# Side-chain replacements in a nanobody directed at hisH

The nanobody examined here covers a patch of β-strands and adjoining loops on imidazole glycerol phosphate synthase subunit hisH from *Cyanidium caldarium*. The surface mixes aromatic and charged side chains with backbone groups available for hydrogen bonding. All structures and binding outcomes are computational estimates, and none has been measured.

Target sequence: MKNIGIINCGMGNLHSVSNAISNIGFNPVIINASKDLVSFACSALVLPGVGSFDLAIDRLEKKNLIEPVKLWIQEDRPFVGICLGLQLLFEGSDEGSKPGLKIFNGYVSQFKHSLVKKVPHMGWNKLYFNRFNTIDNLVPHYFHYDLQPWAYFVHSYYIEPKDCYTFNTTSLTFYGKQKIVSSISYNNILATQFHPEKSGLFGLFILKRFLSSY

Starting nanobody: EVQLVESGGGLVQAGGSLRLFCAASGFTFSDHYMAWLRQAPGKRREWVAMMNTGGRTDYADSVKDRFTISRDNAKNTVSLQMNSLKPEDTAIYFCATEIWMTAKEFWTDYWGQGTQVTVSS

Co-folded model of the target and the binder:
Amino acid sequence: MKNIGIINCGMGNLHSVSNAISNIGFNPVIINASKDLVSFACSALVLPGVGSFDLAIDRLEKKNLIEPVKLWIQEDRPFVGICLGLQLLFEGSDEGSKPGLKIFNGYVSQFKHSLVKKVPHMGWNKLYFNRFNTIDNLVPHYFHYDLQPWAYFVHSYYIEPKDCYTFNTTSLTFYGKQKIVSSISYNNILATQFHPEKSGLFGLFILKRFLSSY
Amino acid sequence: EVQLVESGGGLVQAGGSLRLFCAASGFTFSDHYMAWLRQAPGKRREWVAMMNTGGRTDYADSVKDRFTISRDNAKNTVSLQMNSLKPEDTAIYFCATEIWMTAKEFWTDYWGQGTQVTVSS
Repeated sequence: MKNIGIINCGMGNLHSVSNAISNIGFNPVIINASKDLVSFACSALVLPGVGSFDLAIDRLEKKNLIEPVKLWIQEDRPFVGICLGLQLLFEGSDEGSKPGLKIFNGYVSQFKHSLVKKVPHMGWNKLYFNRFNTIDNLVPHYFHYDLQPWAYFVHSYYIEPKDCYTFNTTSLTFYGKQKIVSSISYNNILATQFHPEKSGLFGLFILKRFLSSY
Repeated sequence: EVQLVESGGGLVQAGGSLRLFCAASGFTFSDHYMAWLRQAPGKRREWVAMMNTGGRTDYADSVKDRFTISRDNAKNTVSLQMNSLKPEDTAIYFCATEIWMTAKEFWTDYWGQGTQVTVSS
């Protein structure tokens, strides 16, 4: 059974992510400091999160996890970002003033009420996939079974990639008139704006397919 | 502004061949996946062929082995070679950028005005 490190940003309840990881056949371990990465011999990292961009960065700094997470990604080791964890990979956010992890070029922007009815974007919404940018053959599986993939969203900010060619957009979602990049991949990174841990069998399938590839 | 202009449509007899062309402007062509869509009278628009930036291709089952998509990044053009044409291939054909799909729906940022292809029996 492989150990999957779940980074504790000090924000929200990690139970849903831990339960999802256990349900798909892996051992979730909570990462509170860089030493935990070594002592648990984690095969992959999950950066979950909800809430404030700046607070999450501050909490990672306090735990001395900024550089270890960056190094993990630089070494091309398996990494999953969920919701805020996707956003933290970028340069910064309208939500705050602290820099992100700067793994990707681009910025996190607030929804404009001229384009959407309500903020936050909360609830189930459709995913649209590109046939060439698959998550471990996820797209062919869904089209073979003629299933409509839905995922659970809860967020007030969304990514605006600057150089979309430095990573693969793996799905889009439409909320009001706003096009949202709802998932991305790059090397051994999978990151989603939706919460796969709260997206039923589809969400568990994505996580299992990704984590089983390593 | 993004423009996609199709050409090469026309009338052809069943079993014949036709080559469509698409001229693209207003974006960095080599950085975009390209596709062909079609819409027959009274039917939904459907995707026909697509190609990524690295030359990988994919085709709808109904046209596989008969149609070939190609691109010329130096000239910012996409073409569709259509062989062994059938009356059911009669449609307006559109050049498009990346196709994003769910089970029965798709979306793309841009597509052209289209070119008519008519296959007589």

Residues are numbered sequentially along each chain, without an antibody numbering scheme. Each round makes replacements in the incumbent, the best binder so far, and is judged against it.

## 1. R56L+T102G

Binder R56, in CDR2, rests against target F132. T102, in CDR3, contacts target Y128 and Q148 and hydrogen-bonds to the latter. The predicted effect of R56L+T102G is to weaken binding greatly, and the starting design remains the incumbent.

The variant cannot be placed reliably on the target. Glycine removes the threonine hydroxyl and may loosen the loop, but its effect cannot be separated from that of R56L.

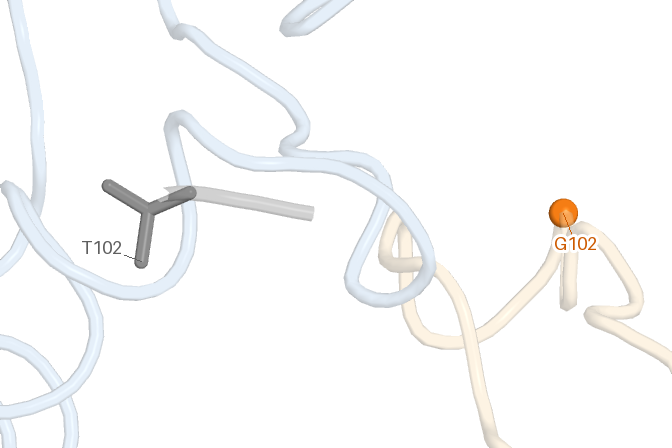
T102G with the earlier binder overlaid on the new pose; close-ups show old side chains in gray, new ones in orange and any target residues in blue. Dashes in these pictures mark polar contacts in a single prediction; the text counts only contacts that most of the models share.

## 2. N52L

Binder N52, in CDR2, also lies against target loop residue F132. Introducing N52L sharply lowers predicted affinity, and the replacement is dropped.

No dependable binding geometry emerges. Although leucine might seem a natural partner for an aromatic ring, the result suggests that this position needs the flat, polar amide of asparagine.

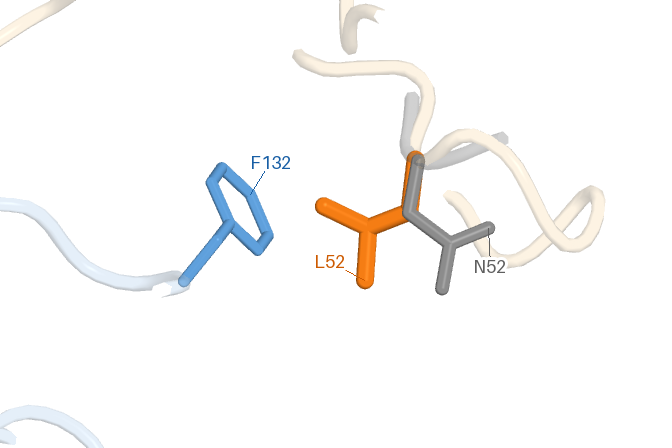
N52L beside target F132, with the earlier binder overlaid on the new pose.

## 3. M101V+T102I

In CDR3, binder M101 forms a backbone-to-backbone hydrogen bond with target F129 and touches R131 and F143. Its neighbour T102 meets target Y128 and Q148. With M101V+T102I swapped in, the nanobody ends up a far weaker binder in the model, so the incumbent stands.

The complex is too uncertain for contacts to be assigned. Valine lacks the reach of methionine and isoleucine lacks the hydroxyl of threonine, and either loss could matter.

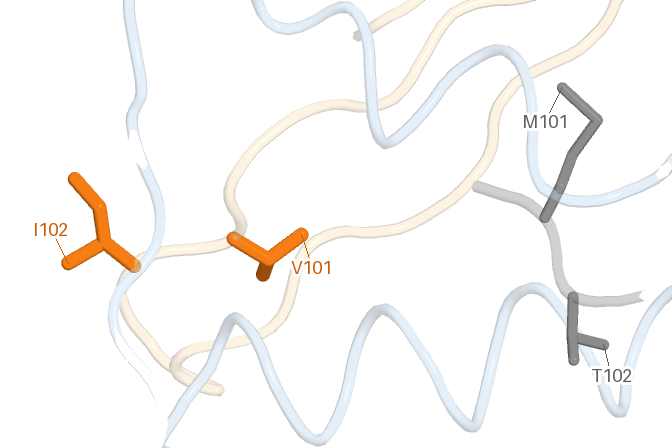
M101V and T102I, with the earlier binder superimposed on the new pose.

## 4. M51I+M101F

Binder M51, in CDR2, only grazes target F132, whereas M101 bonds to the backbone of target F129 and lies against R131 and F143. The computed affinity of the M51I+M101F variant comes out ahead, and it becomes the incumbent.

I51 remains peripheral. F101 keeps the backbone bond and the same neighbours, while binder A103 gains contact with target Q148. A rigid ring may fill the space beside R131 and F143 better than a flexible methionine, although I51 could also contribute by influencing the shape of CDR2.

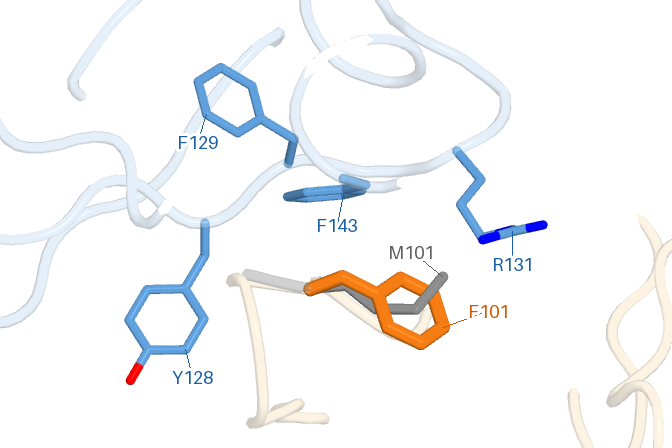
M101F among target Y128, F129, R131 and F143.

## 5. W100Y+F101M

Binder W100, in CDR3, spans two stretches of the target, Y128 to N130 and T169 to L172. F101 sits beside it at target F129, R131 and F143. As a result of W100Y+F101M, predicted affinity decreases steeply, and neither replacement is kept.

The model finds no trustworthy placement. Because methionine at 101 supports a defined interface in the starting design, suspicion falls mainly on the tyrosine, which may be too small to bridge both stretches. This round does not isolate it, however.

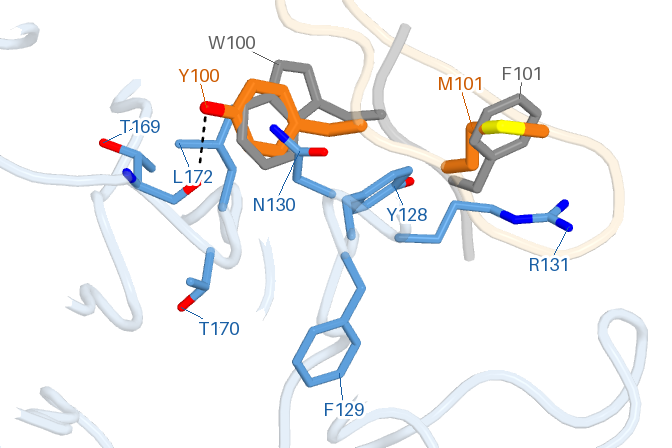
W100Y and F101M with target Y128 to R131, T169, T170 and L172.

## 6. N52Y+F101M

Binder N52 touches target F132, and F101 engages target F129, R131 and F143. What N52Y+F101M does to modelled binding is weaken it severely. The incumbent is unchanged.

The new contacts cannot be determined. Returning to methionine may give up the gain of round 4, and tyrosine may crowd F132, in keeping with the poor tolerance for leucine at position 52.

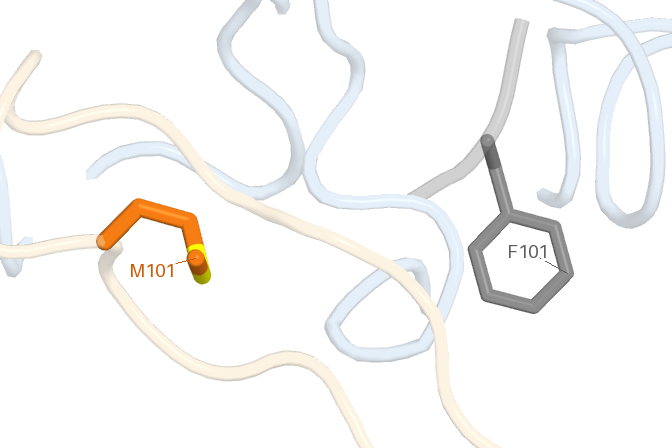
F101M, with the earlier binder overlaid on the new pose.

## 7. F101M+T102V

Binder F101 adjoins target F129, R131 and F143. In the incumbent, T102 contacts target Y128 and hydrogen-bonds to both Q148 and the backbone of L127. Introducing F101M+T102V is predicted to lower affinity by a wide margin, and the pair is set aside.

No bound arrangement is well supported. Valine has nearly the shape of threonine but a methyl in place of its hydroxyl, so lost hydrogen bonding is a plausible cause, alongside any cost of F101M.

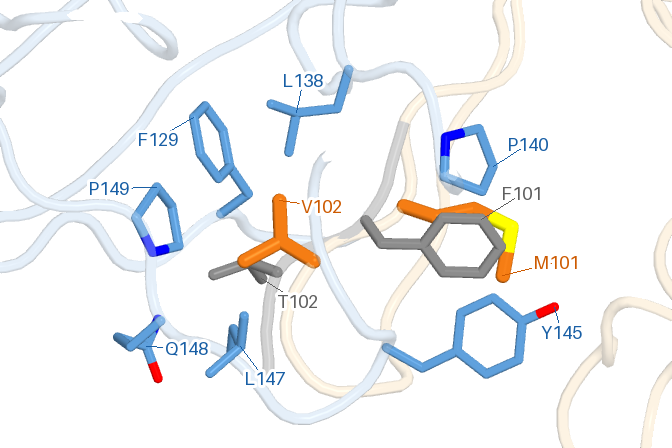
T102V and F101M in an overlay of the earlier binder on the new pose, with target residues including F129, Y145, L147 and Q148.

## 8. M50F+A103S

Binder M50, in CDR2, lies against target R131 and F132, and A103, in CDR3, touches target Q148. Swapping in M50F+A103S yields a much weaker predicted binder, which is not carried forward.

Its position on the target is unresolved. A stiff ring may not fit where methionine can bend, or serine may disturb the CDR3 loop, and the result cannot distinguish these explanations.

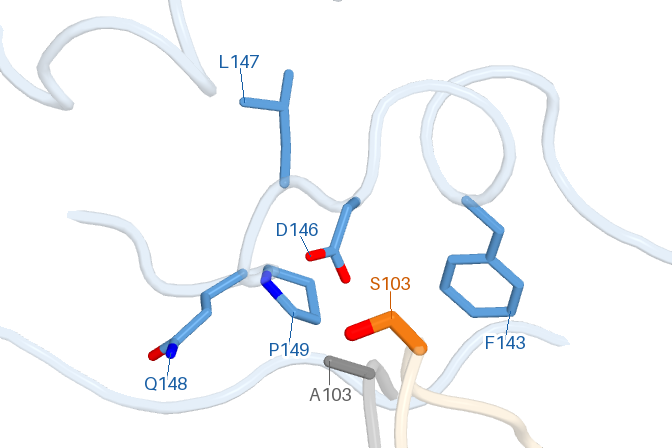
A103S near target F143 and D146 to P149.

## 9. N52W+A103S

Binder N52 borders target F132, and A103 borders target Q148. Set against the incumbent, the computed affinity of N52W+A103S comes out far behind, and the variant is discarded.

Again there is no reliable complex to inspect. The outcome fits a dislike of larger, more hydrophobic residues at position 52, but A103S is shared with round 8 and may also be responsible.

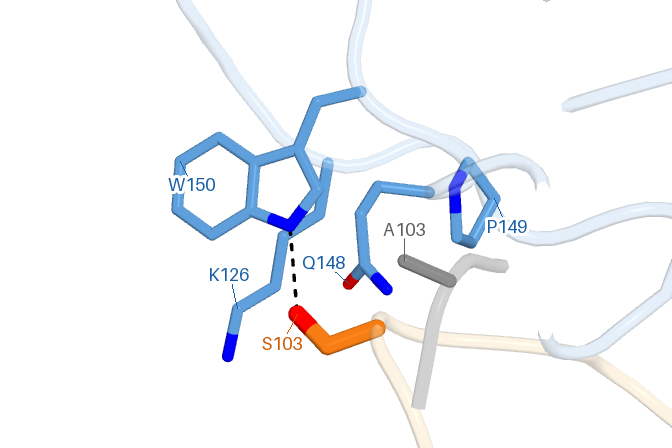
A103S with target K126, Q148, P149 and W150, the earlier binder overlaid on the new pose.

## 10. A103G+W107Y

Binder A103 contacts target Q148, while W107, further along CDR3, lies across target strand residues Y128, L172, F174 and K179. As a result of A103G+W107Y, expected affinity increases, and both replacements enter the incumbent.

G103 forms a backbone-to-backbone hydrogen bond with target L147, perhaps because glycine lets the loop turn or approach more closely. Y107 gives up L172 but still meets Y128, F174 and K179, so a smaller aromatic residue appears sufficient. The gain belongs to the pair, since neither is tested alone.

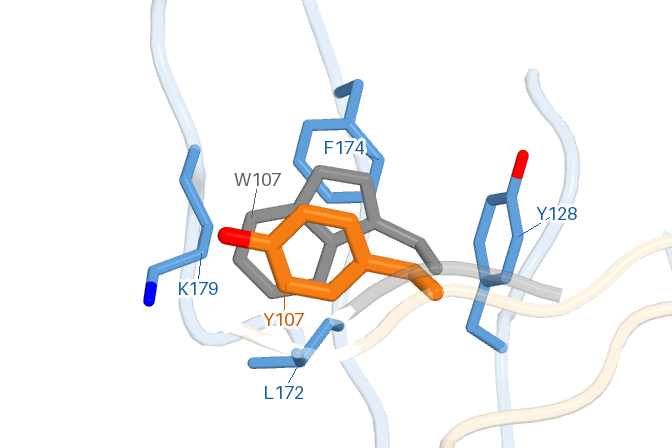
W107Y against target Y128, L172, F174 and K179.

## 11. R56E

Binder R56 leans on target F132, and R56E reverses its charge. The predicted effect is to strengthen binding, making this variant the incumbent.

E56 still touches F132, and elsewhere the salt bridge between binder K104 and target D146 is lost. The contacts therefore do not explain the gain. One possibility is that a negative charge suits the neighbourhood of target R131, though E56 forms no salt bridge with it.

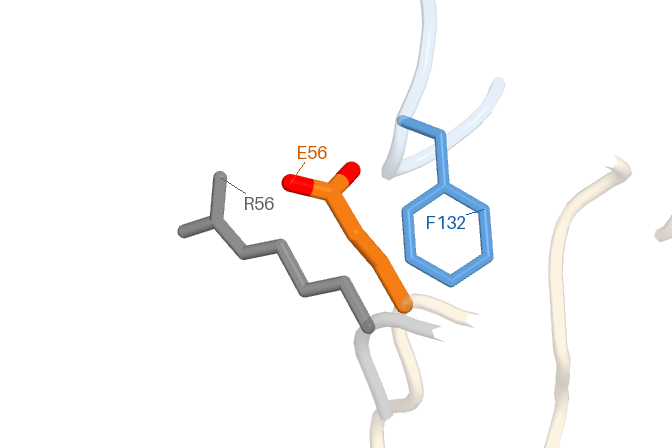
R56E beside target F132.

## 12. I99Y+T102I

Binder I99, in CDR3, hydrogen-bonds through its backbone to target N130. T102 bonds to the backbone of target L127 and touches Y128. Introducing I99Y+T102I greatly lowers computed affinity, and the incumbent is retained.

The variant has no credible docked position. Isoleucine cannot supply a side-chain hydrogen bond at 102, and a bulky tyrosine at 99 might displace the backbone that meets N130.

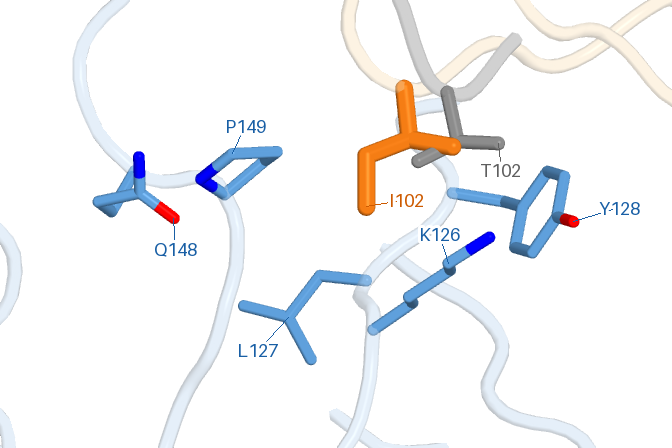
T102I with target K126, L127, Y128, Q148 and P149.

## 13. W100N+T102V

Binder W100 covers target Y128 to N130 along with T169, S171 and L172, and T102 engages target L127 and Y128. With W100N+T102V in place, the nanobody is predicted to end up a far weaker binder, so neither is adopted.

The binding mode is undefined. Removing a broad aromatic surface and a hydroxyl together probably deprives CDR3 of important anchors, as earlier replacements at these positions also suggest.

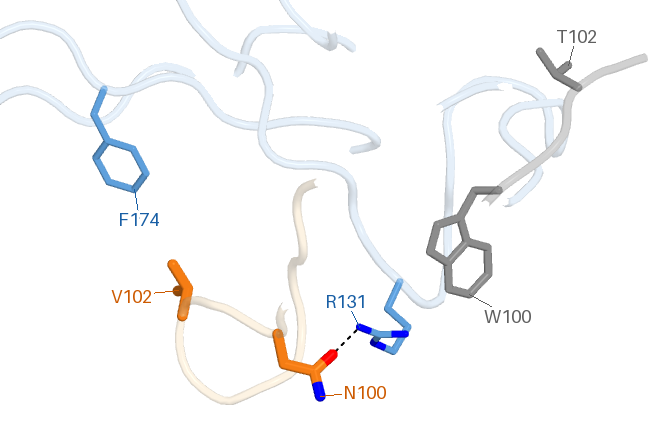
W100N and T102V with target R131 and F174, the earlier binder overlaid on the new pose.

## 14. D31E+M50E

Binder D31, in CDR1, touches and hydrogen-bonds to target Y165, while M50 rests against target R131 and F132. The predicted affinity of D31E+M50E comes out behind that of the incumbent, which stays in place.

E31 makes no lasting target contact. E50 forms a salt bridge with R131 and still touches F132, but binder W47 loses contact with R131, and binder D58 with F132. Binder Y33 shifts its hydrogen bond from target N133 to N130. In CDR3, T102 gains contact with target K126, and E105 a hydrogen bond to target Y128. The new interactions apparently fail to offset the loss of Y165 and the disturbed packing around R131 and F132.

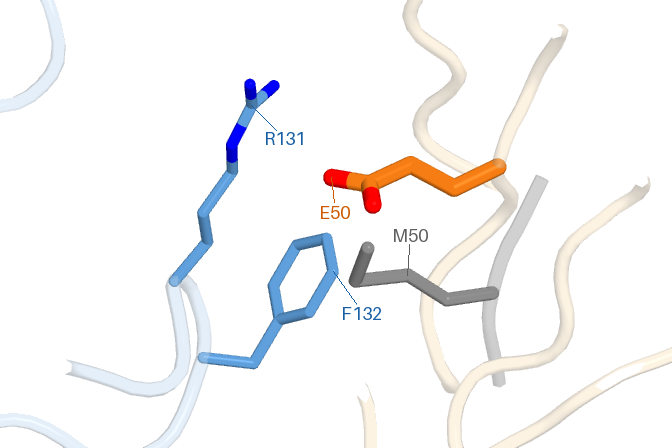
M50E beside target R131 and F132.

## The final design and what the target favors

The best design is the round 11 variant, which carries M51I+R56E+M101F+A103G+W107Y. It is predicted to bind far better than the starting nanobody, and its interface is modelled with moderate confidence.

Final nanobody: EVQLVESGGGLVQAGGSLRLFCAASGFTFSDHYMAWLRQAPGKRREWVAMINTGGETDYADSVKDRFTISRDNAKNTVSLQMNSLKPEDTAIYFCATEIWFTGKEFYTDYWGQGTQVTVSS

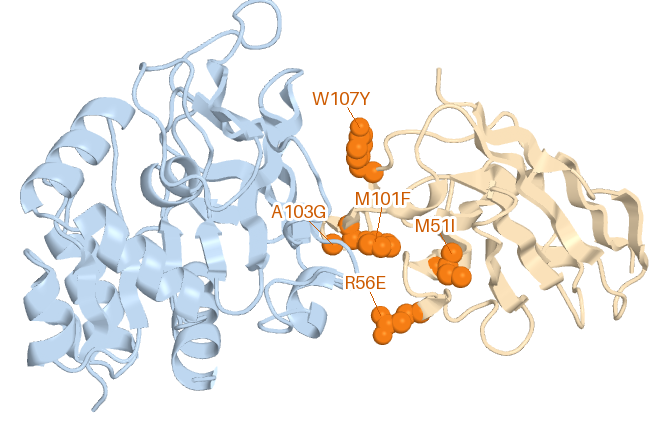
The final complex, with hisH in pale blue, the nanobody in pale orange and side chains that differ from the start as orange spheres.

The predictions favor a CDR3 that combines aromatic packing with hydrogen bonds to the target backbone. Binder W100 bridges the target strands, F101 lies against R131 while bonding to F129, and Y107 covers Y128 and F174. A small hydroxyl-bearing residue at 102 and glycine at 103 suit the backbone of target L127. Binder E105 and D109 add salt bridges to target K126 and K179, although neither is varied here.

Around target R131 and F132, the predictions favor flexible methionine at binder position 50, compact asparagine at 52 and glutamate over arginine at 56, supported by Y33, W47 and D58. Aspartate at 31 preserves the contact with target Y165.

They disfavor larger hydrophobic residues at 52, smaller residues at 100 and loss of the hydroxyl at 102, and an added salt bridge does not ensure better predicted binding. Only N52L and R56E are tested singly, so the other preferences rest on paired replacements and are less certain.